# Recognition of the putative HNH nuclease YajD by a nanobody

Target, the putative HNH nuclease YajD from Bacillaceae: MELQRIKELIREDNLVKFYQCPAWYGNNGIRQQALERDNYECQECKRQGKVSPAQNVHHLKEVKDFPELALVLDNTESVCINCHNKEHKRLEKYIRKKKPKFWNDERW

Starting nanobody, numbered sequentially along the chain: EVQLVESGGGLVKPGGSLRLSCAASGFTVRNSAVFWFRQAPGKEREFVSAIYGMFLELYADSVKGRFTISRDNAKNSLYLQMNSLRAEDTAVYYCVTLRRRRSRLDDYWGQGTLVTVSS

The two are predicted to dock like this:
């Protein structure tokens, strides 16, 4: 999927189409590559000394903010549903008044 | 230690061509996402192009069809062929890579190489 198409999907609030595309969800897509790289284990649980099966793959830098990183394997990690939900709730509580200007231009 | 060293910048007339090089060390370009970014005076850094994996090449709309990203895995180097150059392509061009560390994504930048497109 080309960068301009990802940007279109962001403007349309329709990233569902990105997550359904072959480059992400396909048999050799980035999601599958991340799961295999991570041995189907939740990486957050692993850092805490726990073993938990991964149920999804999330982006370290959000696609809506940095579409050029959407298909970068290193911008992904495998997570279990519990860690995914914790990260989602944390981001919802952190209210940003403006879009980040660059990948690591805020530290908090 | 990750290092990126750009070269090949210079002064060129509109319509001209220039080839930028980036020598990488401390990581392998074959196994990494590698990028060209640029920053014009008074502007924010702008994505230009990326190469990742065997077949994934991305381009900003402003350079698509005129610029070509490539790599030489044997020399561990990244290239940007810039054709049909325009005044708005004037910028410092940076070679960039990413490394995942724990739950963070760290970026590494070269020092940049200046491209000036002027009559």

All structures and binding changes described here are computational predictions, not experimental observations.

## 1. S103K

If the binder takes on S103K, its engagement with the target will likely be preserved. Ser103, in CDR3, only grazes the target's Arg47, Leu60 and Glu77. Lysine forms a salt bridge with target Glu44 but also lies against the positive Arg47, so attraction and repulsion may cancel. The starting design remains the parent sequence.

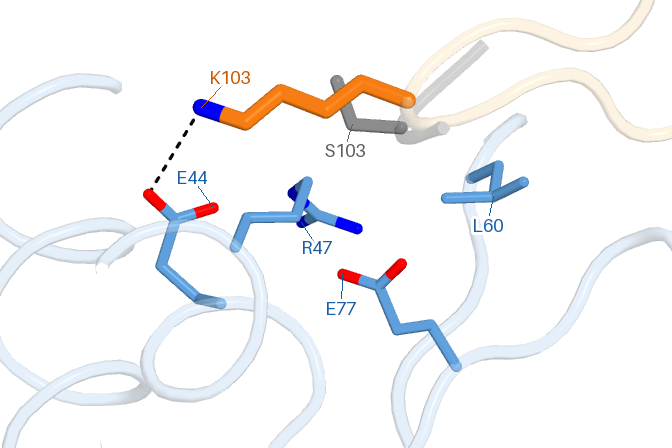
S103K beside target Glu44, Arg47, Leu60 and Glu77, with the old side chain gray, the new one orange and target residues blue. Here and below, any dashes link polar atoms that lie close in one sampled model; the description keeps to bonds found in a majority of the models.

## 2. D107K

D107K is expected to weaken binding. Asp107 of CDR3 rests on target Trp103 and hydrogen-bonds to the adjacent Asn104. Lysine retains the Trp103 contact but trades that bond for packing and a backbone hydrogen bond at target Trp108. Although binder Phe47 now reaches Trp103, binder Val96 and Leu98 leave it, and binder Phe37 leaves target Phe102. This disturbed packing plausibly explains the loss, and aspartate stays.

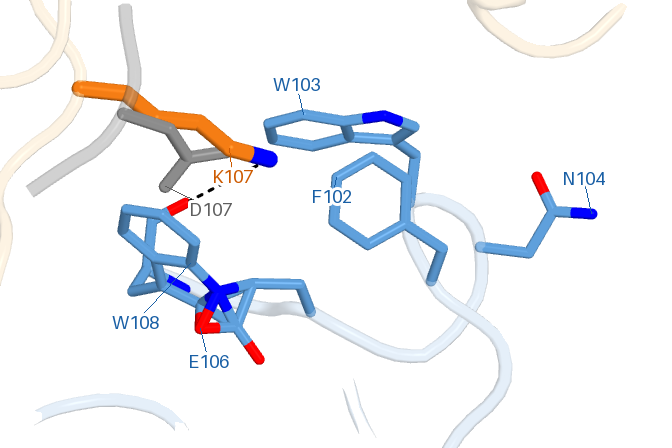
D107K with target Phe102, Trp103, Asn104 and Trp108.

## 3. Y59F

In the Y59F variant, predicted recognition of the target is intact. With or without its hydroxyl, this CDR2 ring only brushes target Leu3, which suggests that the hydroxyl contributes little. The parent sequence keeps tyrosine.

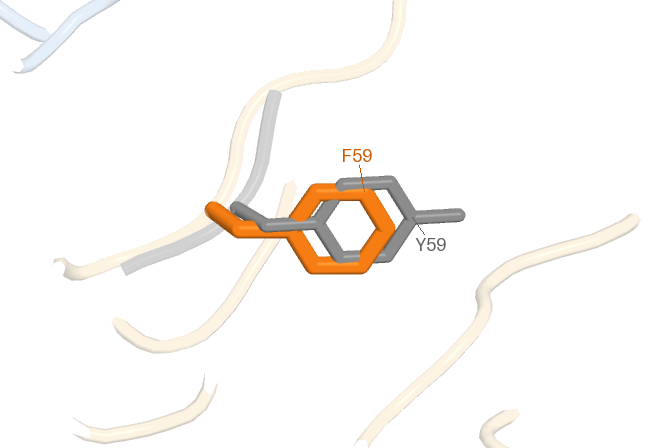
Y59F, with no target residue near enough to draw.

## 4. S103G

With S103G, binding would probably be improved. Glycine makes the same glancing contacts as serine with target Arg47, Leu60 and Glu77, but nearby binder Arg100 gains a salt bridge to target Asp38. Glycine's backbone freedom may let CDR3 settle more favorably, an indirect benefit. S103G enters the parent sequence.

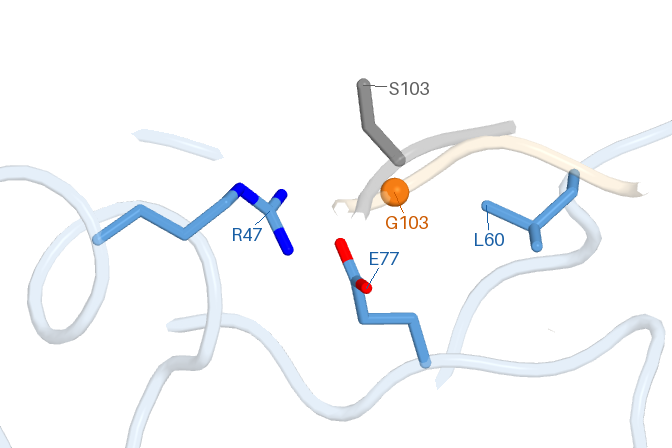
S103G with target Arg47, Leu60 and Glu77.

## 5. L105T

Introducing L105T decreases the binder's predicted affinity. Leu105 of CDR3 lies against target Lys61, Asp74 and Asn75, and its backbone hydrogen-bonds to target Asn104. Threonine gives up these contacts for target Leu60, while binder Leu98 picks up target Leu69. The shorter, more polar side chain seems unable to fill leucine's place, and the mutation is dropped.

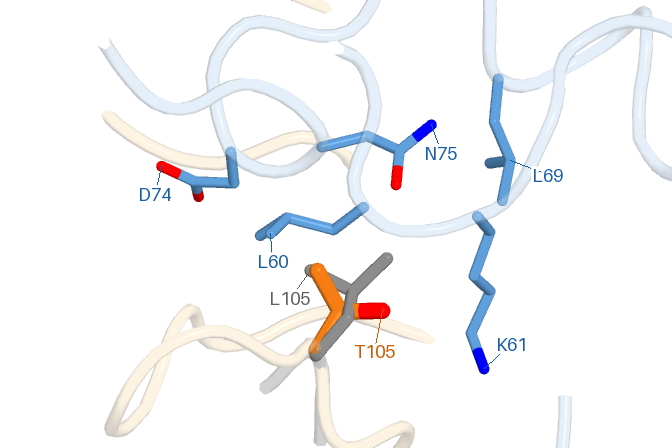
L105T with target Leu60, Lys61, Leu69, Asp74 and Asn75.

## 6. F35Y

The F35Y variant is predicted to lose much of its affinity. Phe35 of CDR1 sits against the hydrophobic Leu69 and Trp103 of the target. The variant cannot be placed reliably, so its contacts are unknown, but an added hydroxyl could be crowded or left without a partner in these surroundings. Phenylalanine is retained.

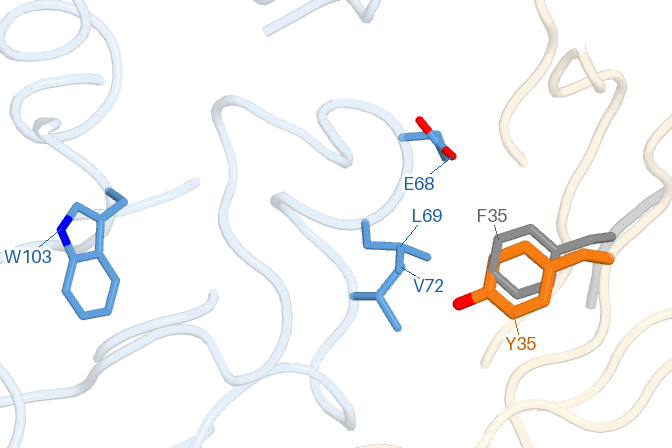
F35Y with target Glu68, Leu69, Val72 and Trp103.

## 7. R100L

If the binder takes on R100L, engagement will likely be severely impaired. Arg100 of CDR3 lies along target Leu60 and Asp74 and forms salt bridges with target Asp38 and Glu77, despite the target's nearby Arg37. Leucine keeps only Leu60, and a new contact between binder Phe35 and target Val72 does not compensate. This charged patch appears to need a polar partner, so the parent sequence stands.

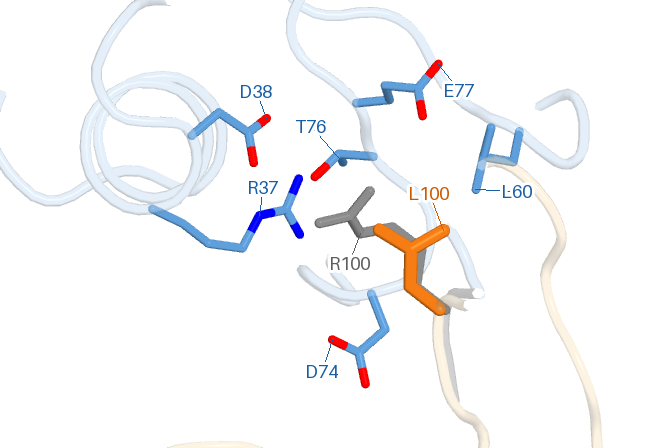
R100L with target Asp38, Leu60, Asp74 and Glu77.

## 8. R100F

R100F is expected to weaken binding greatly. Phenylalanine offers bulk but cannot reproduce arginine's polar interactions with target Asp38 and Glu77. No dependable binding geometry emerges, so this explanation rests on chemistry alone. The mutation is set aside.

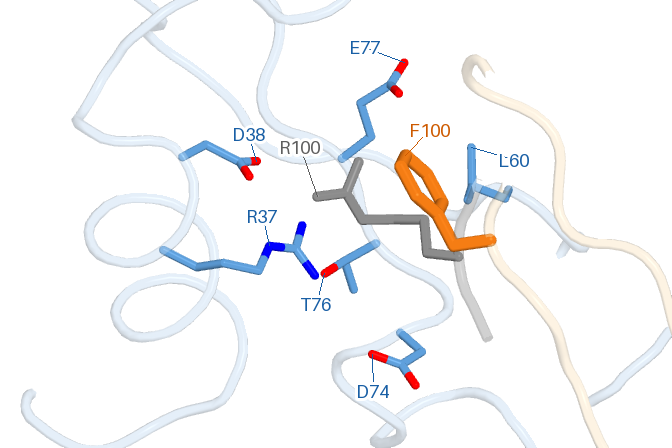
R100F with target Arg37, Asp38, Leu60 and Glu77.

## 9. L105N

In the L105N variant, predicted recognition is far poorer. Its position on the target is too uncertain to show what replaces leucine's packing against target Lys61, Asp74 and Asn75. Together with the threonine variant, it suggests that this site prefers a sizeable nonpolar side chain. Leucine stays.

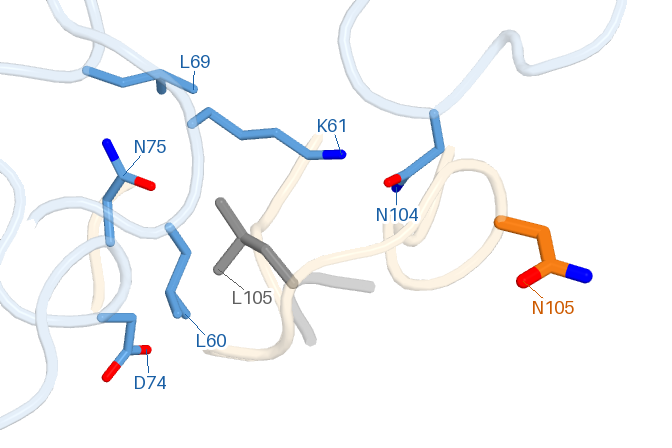
L105N superimposed on the parent's pose, with target Lys61, Asp74, Asn75 and Asn104.

## 10. R100K

With R100K, binding would probably be about the same. Lysine preserves the packing against target Leu60 and Asp74 and the salt bridge to target Glu77. It loses the bridge to target Asp38 but adds packing on Glu77 and a hydrogen bond to the backbone of target Thr76, apparently an even exchange. The parent sequence keeps arginine.

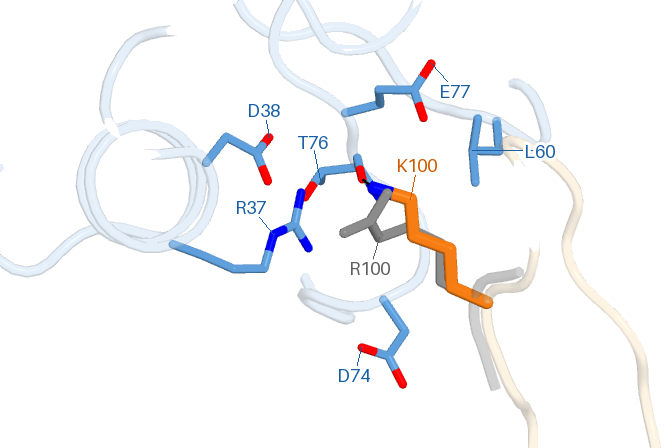
R100K with target Asp38, Leu60, Asp74, Thr76 and Glu77.

## 11. Y52I

Introducing Y52I increases the computed affinity. Tyr52 of CDR2 contacts target Leu73, whereas isoleucine meets the adjacent Val72. The binder's framework residue Trp109 also gains contact with target Trp108. A compact aliphatic side chain may fit this hydrophobic surface better than a long aromatic one. Y52I joins S103G in the parent sequence.

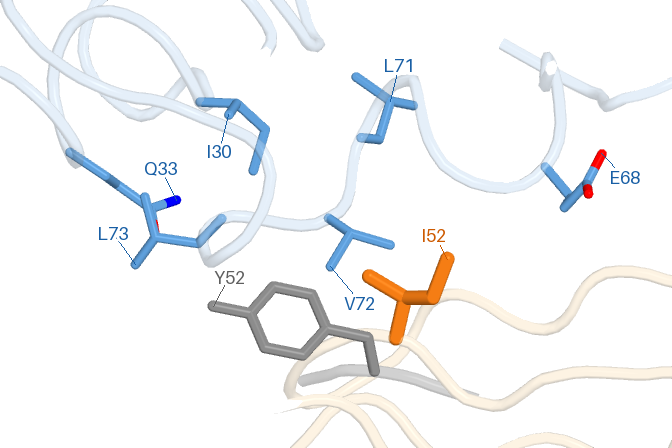
Y52I with target Glu68, Leu71, Val72 and Leu73.

## 12. R100Q

The R100Q variant is predicted to keep its affinity. Glutamine forfeits the salt bridges to target Asp38 and Glu77, yet still lies against target Leu60 and Asp74 and hydrogen-bonds to the target backbone at Asp74 and Thr76. It also removes a positive charge from beside target Arg37 and Arg47. Reach and hydrogen-bond donation may therefore matter more than charge. The mutation is not carried forward.

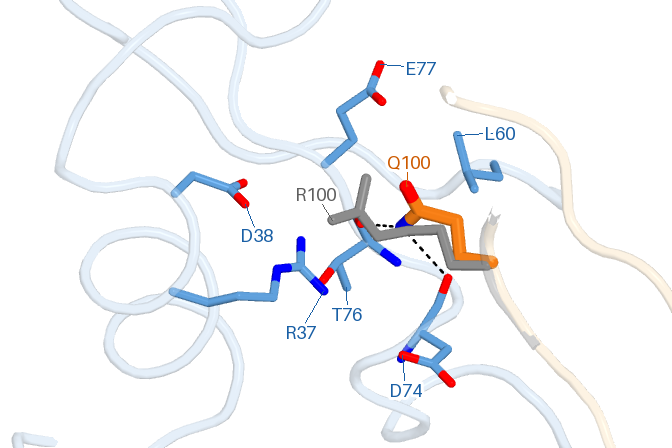
R100Q with target Arg37, Asp38, Asp74, Thr76 and Glu77.

## 13. R99K

If the binder takes on R99K, engagement will likely be preserved. Either side chain at this CDR3 position makes only marginal contact with target Asp74. Packing of binder Arg100 on target Arg37 and of binder Trp109 on target Trp108 lapses without evident cost. The parent sequence is unchanged.

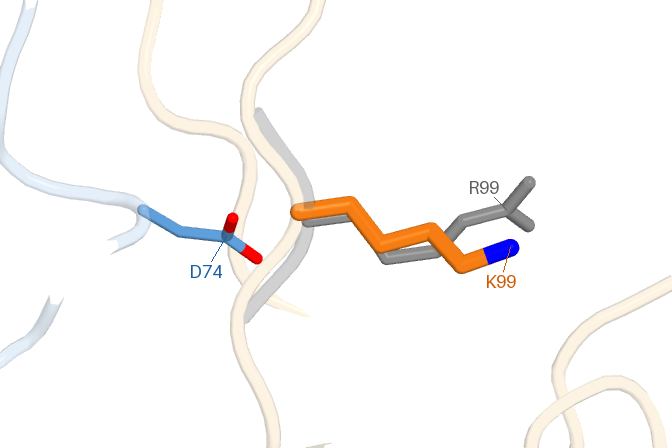
R99K with target Asp74.

## 14. A33P

A33P is expected to leave binding much as it is. Alanine and proline both rest against target Val72, so this CDR1 position seems to accept either small nonpolar residue, despite proline's constrained backbone. Alanine is kept.

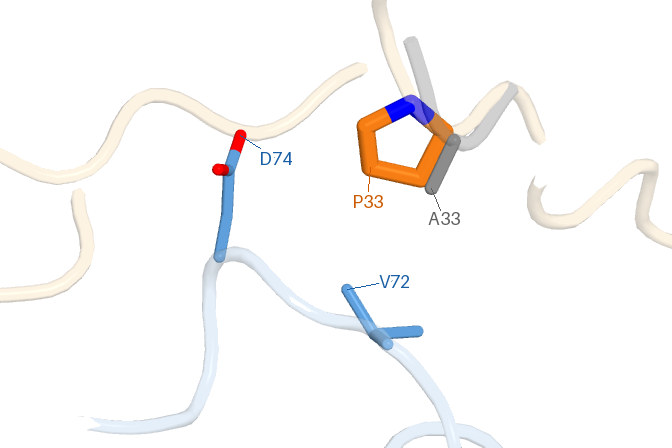
A33P with target Val72 and Asp74.

## 15. V34L

In the V34L variant, modelled recognition is intact. Neither valine nor leucine at this CDR1 position makes a persistent contact with the target, consistent with a neutral exchange. Valine remains in the parent sequence.

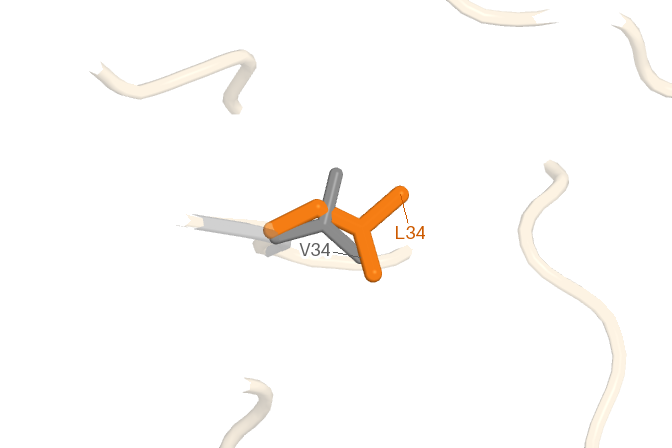
V34L, with no target residue within drawing range.

## 16. L98V

With L98V, binding would probably be improved. Valine maintains leucine's contact with target Trp103, and the differences appear elsewhere in CDR3. The backbones of binder Arg100 and Gly103 gain hydrogen bonds to target Asp74 and Glu77, respectively. Binder Leu105 reaches target Leu69, while Arg100 stops packing against target Arg37. The smaller, β-branched residue may help the whole loop seat itself. L98V is added to the parent sequence.

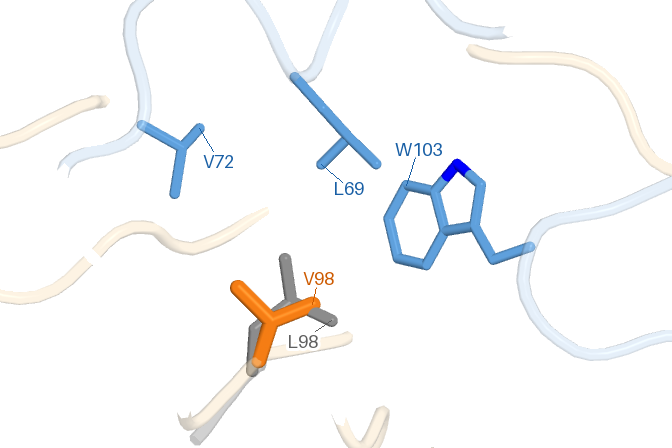
L98V with target Leu69, Val72 and Trp103.

## 17. R100Q

Introducing R100Q into the parent sequence that now carries Val98 leaves predicted affinity about unchanged. Glutamine again exchanges the salt bridges for hydrogen bonds to the target backbone at Asp74 and Thr76. The bond from binder Gly103 to target Glu77 is lost, perhaps offset by reduced repulsion from the target's arginines. Arg100 stays in the binder.

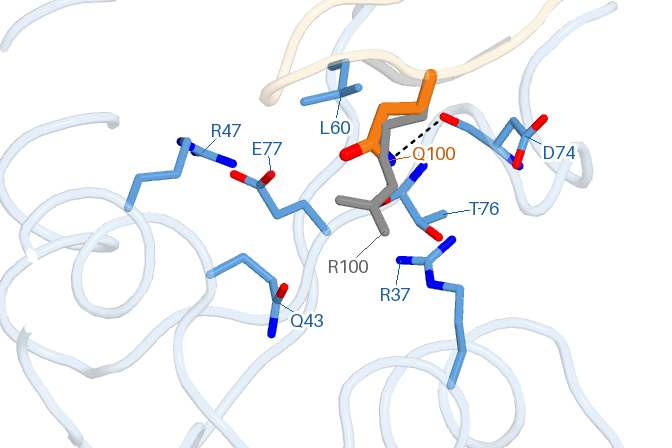
R100Q with target Arg37, Arg47, Asp74, Thr76 and Glu77.

## 18. R100D

The R100D variant is predicted to lose affinity sharply. No trustworthy arrangement of the complex is found. Aspartate is probably too short to replace arginine's contacts, and it would bring negative charge toward target Asp38, Asp74 and Glu77. The mutation is not adopted.

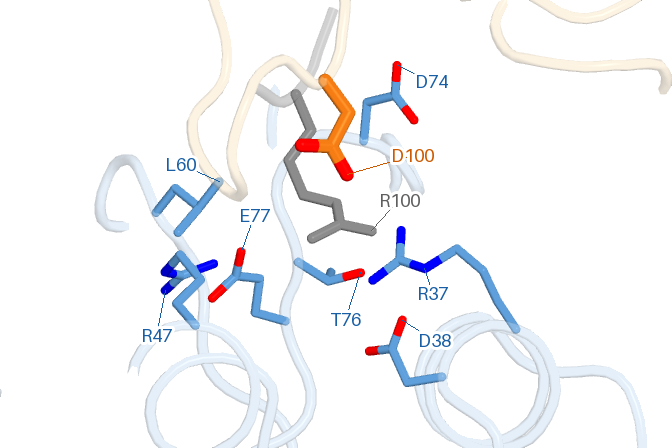
R100D superimposed on the parent's pose, with target Arg37, Asp38, Asp74 and Glu77.

## The final design and what the target favors

The best design combines Y52I+L98V+S103G and is predicted to bind far better than the starting nanobody, with a confidently modelled interface.

Final sequence: EVQLVESGGGLVKPGGSLRLSCAASGFTVRNSAVFWFRQAPGKEREFVSAIIGMFLELYADSVKGRFTISRDNAKNSLYLQMNSLRAEDTAVYYCVTVRRRRGRLDDYWGQGTLVTVSS

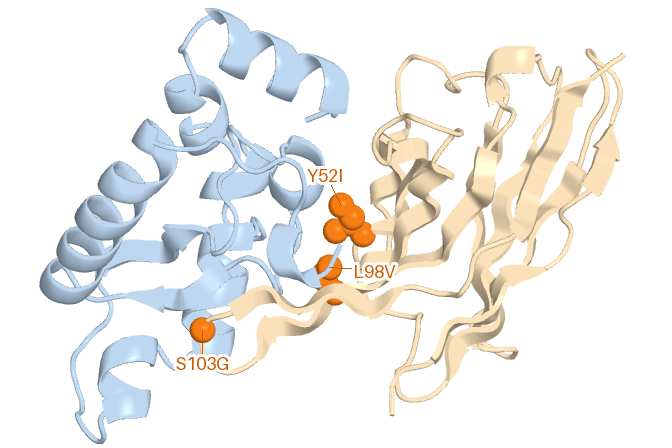
The final complex, with the target pale blue, the binder pale orange and the side chains that differ from the start as orange spheres.

The predictions favor a binder that covers the target's Phe102, Trp103 and Trp108 with aromatic and aliphatic side chains, here Phe35, Phe37, Val96, Val98 and Trp109. Target Val72 suits compact nonpolar partners: isoleucine at binder position 52, and alanine or proline at 33.

Within CDR3, position 100 calls for a long hydrogen-bond donor, with arginine, lysine and glutamine faring alike. Leucine is favored at 105, and aspartate at 107, where it finally pairs with target Asn104 and Arg107. The smaller residues valine at 98 and glycine at 103 appear to help their neighbors engage.

The mutations to avoid, on these predictions, are tyrosine at binder position 35, hydrophobic residues or aspartate at 100, short polar residues at 105 and lysine at 107.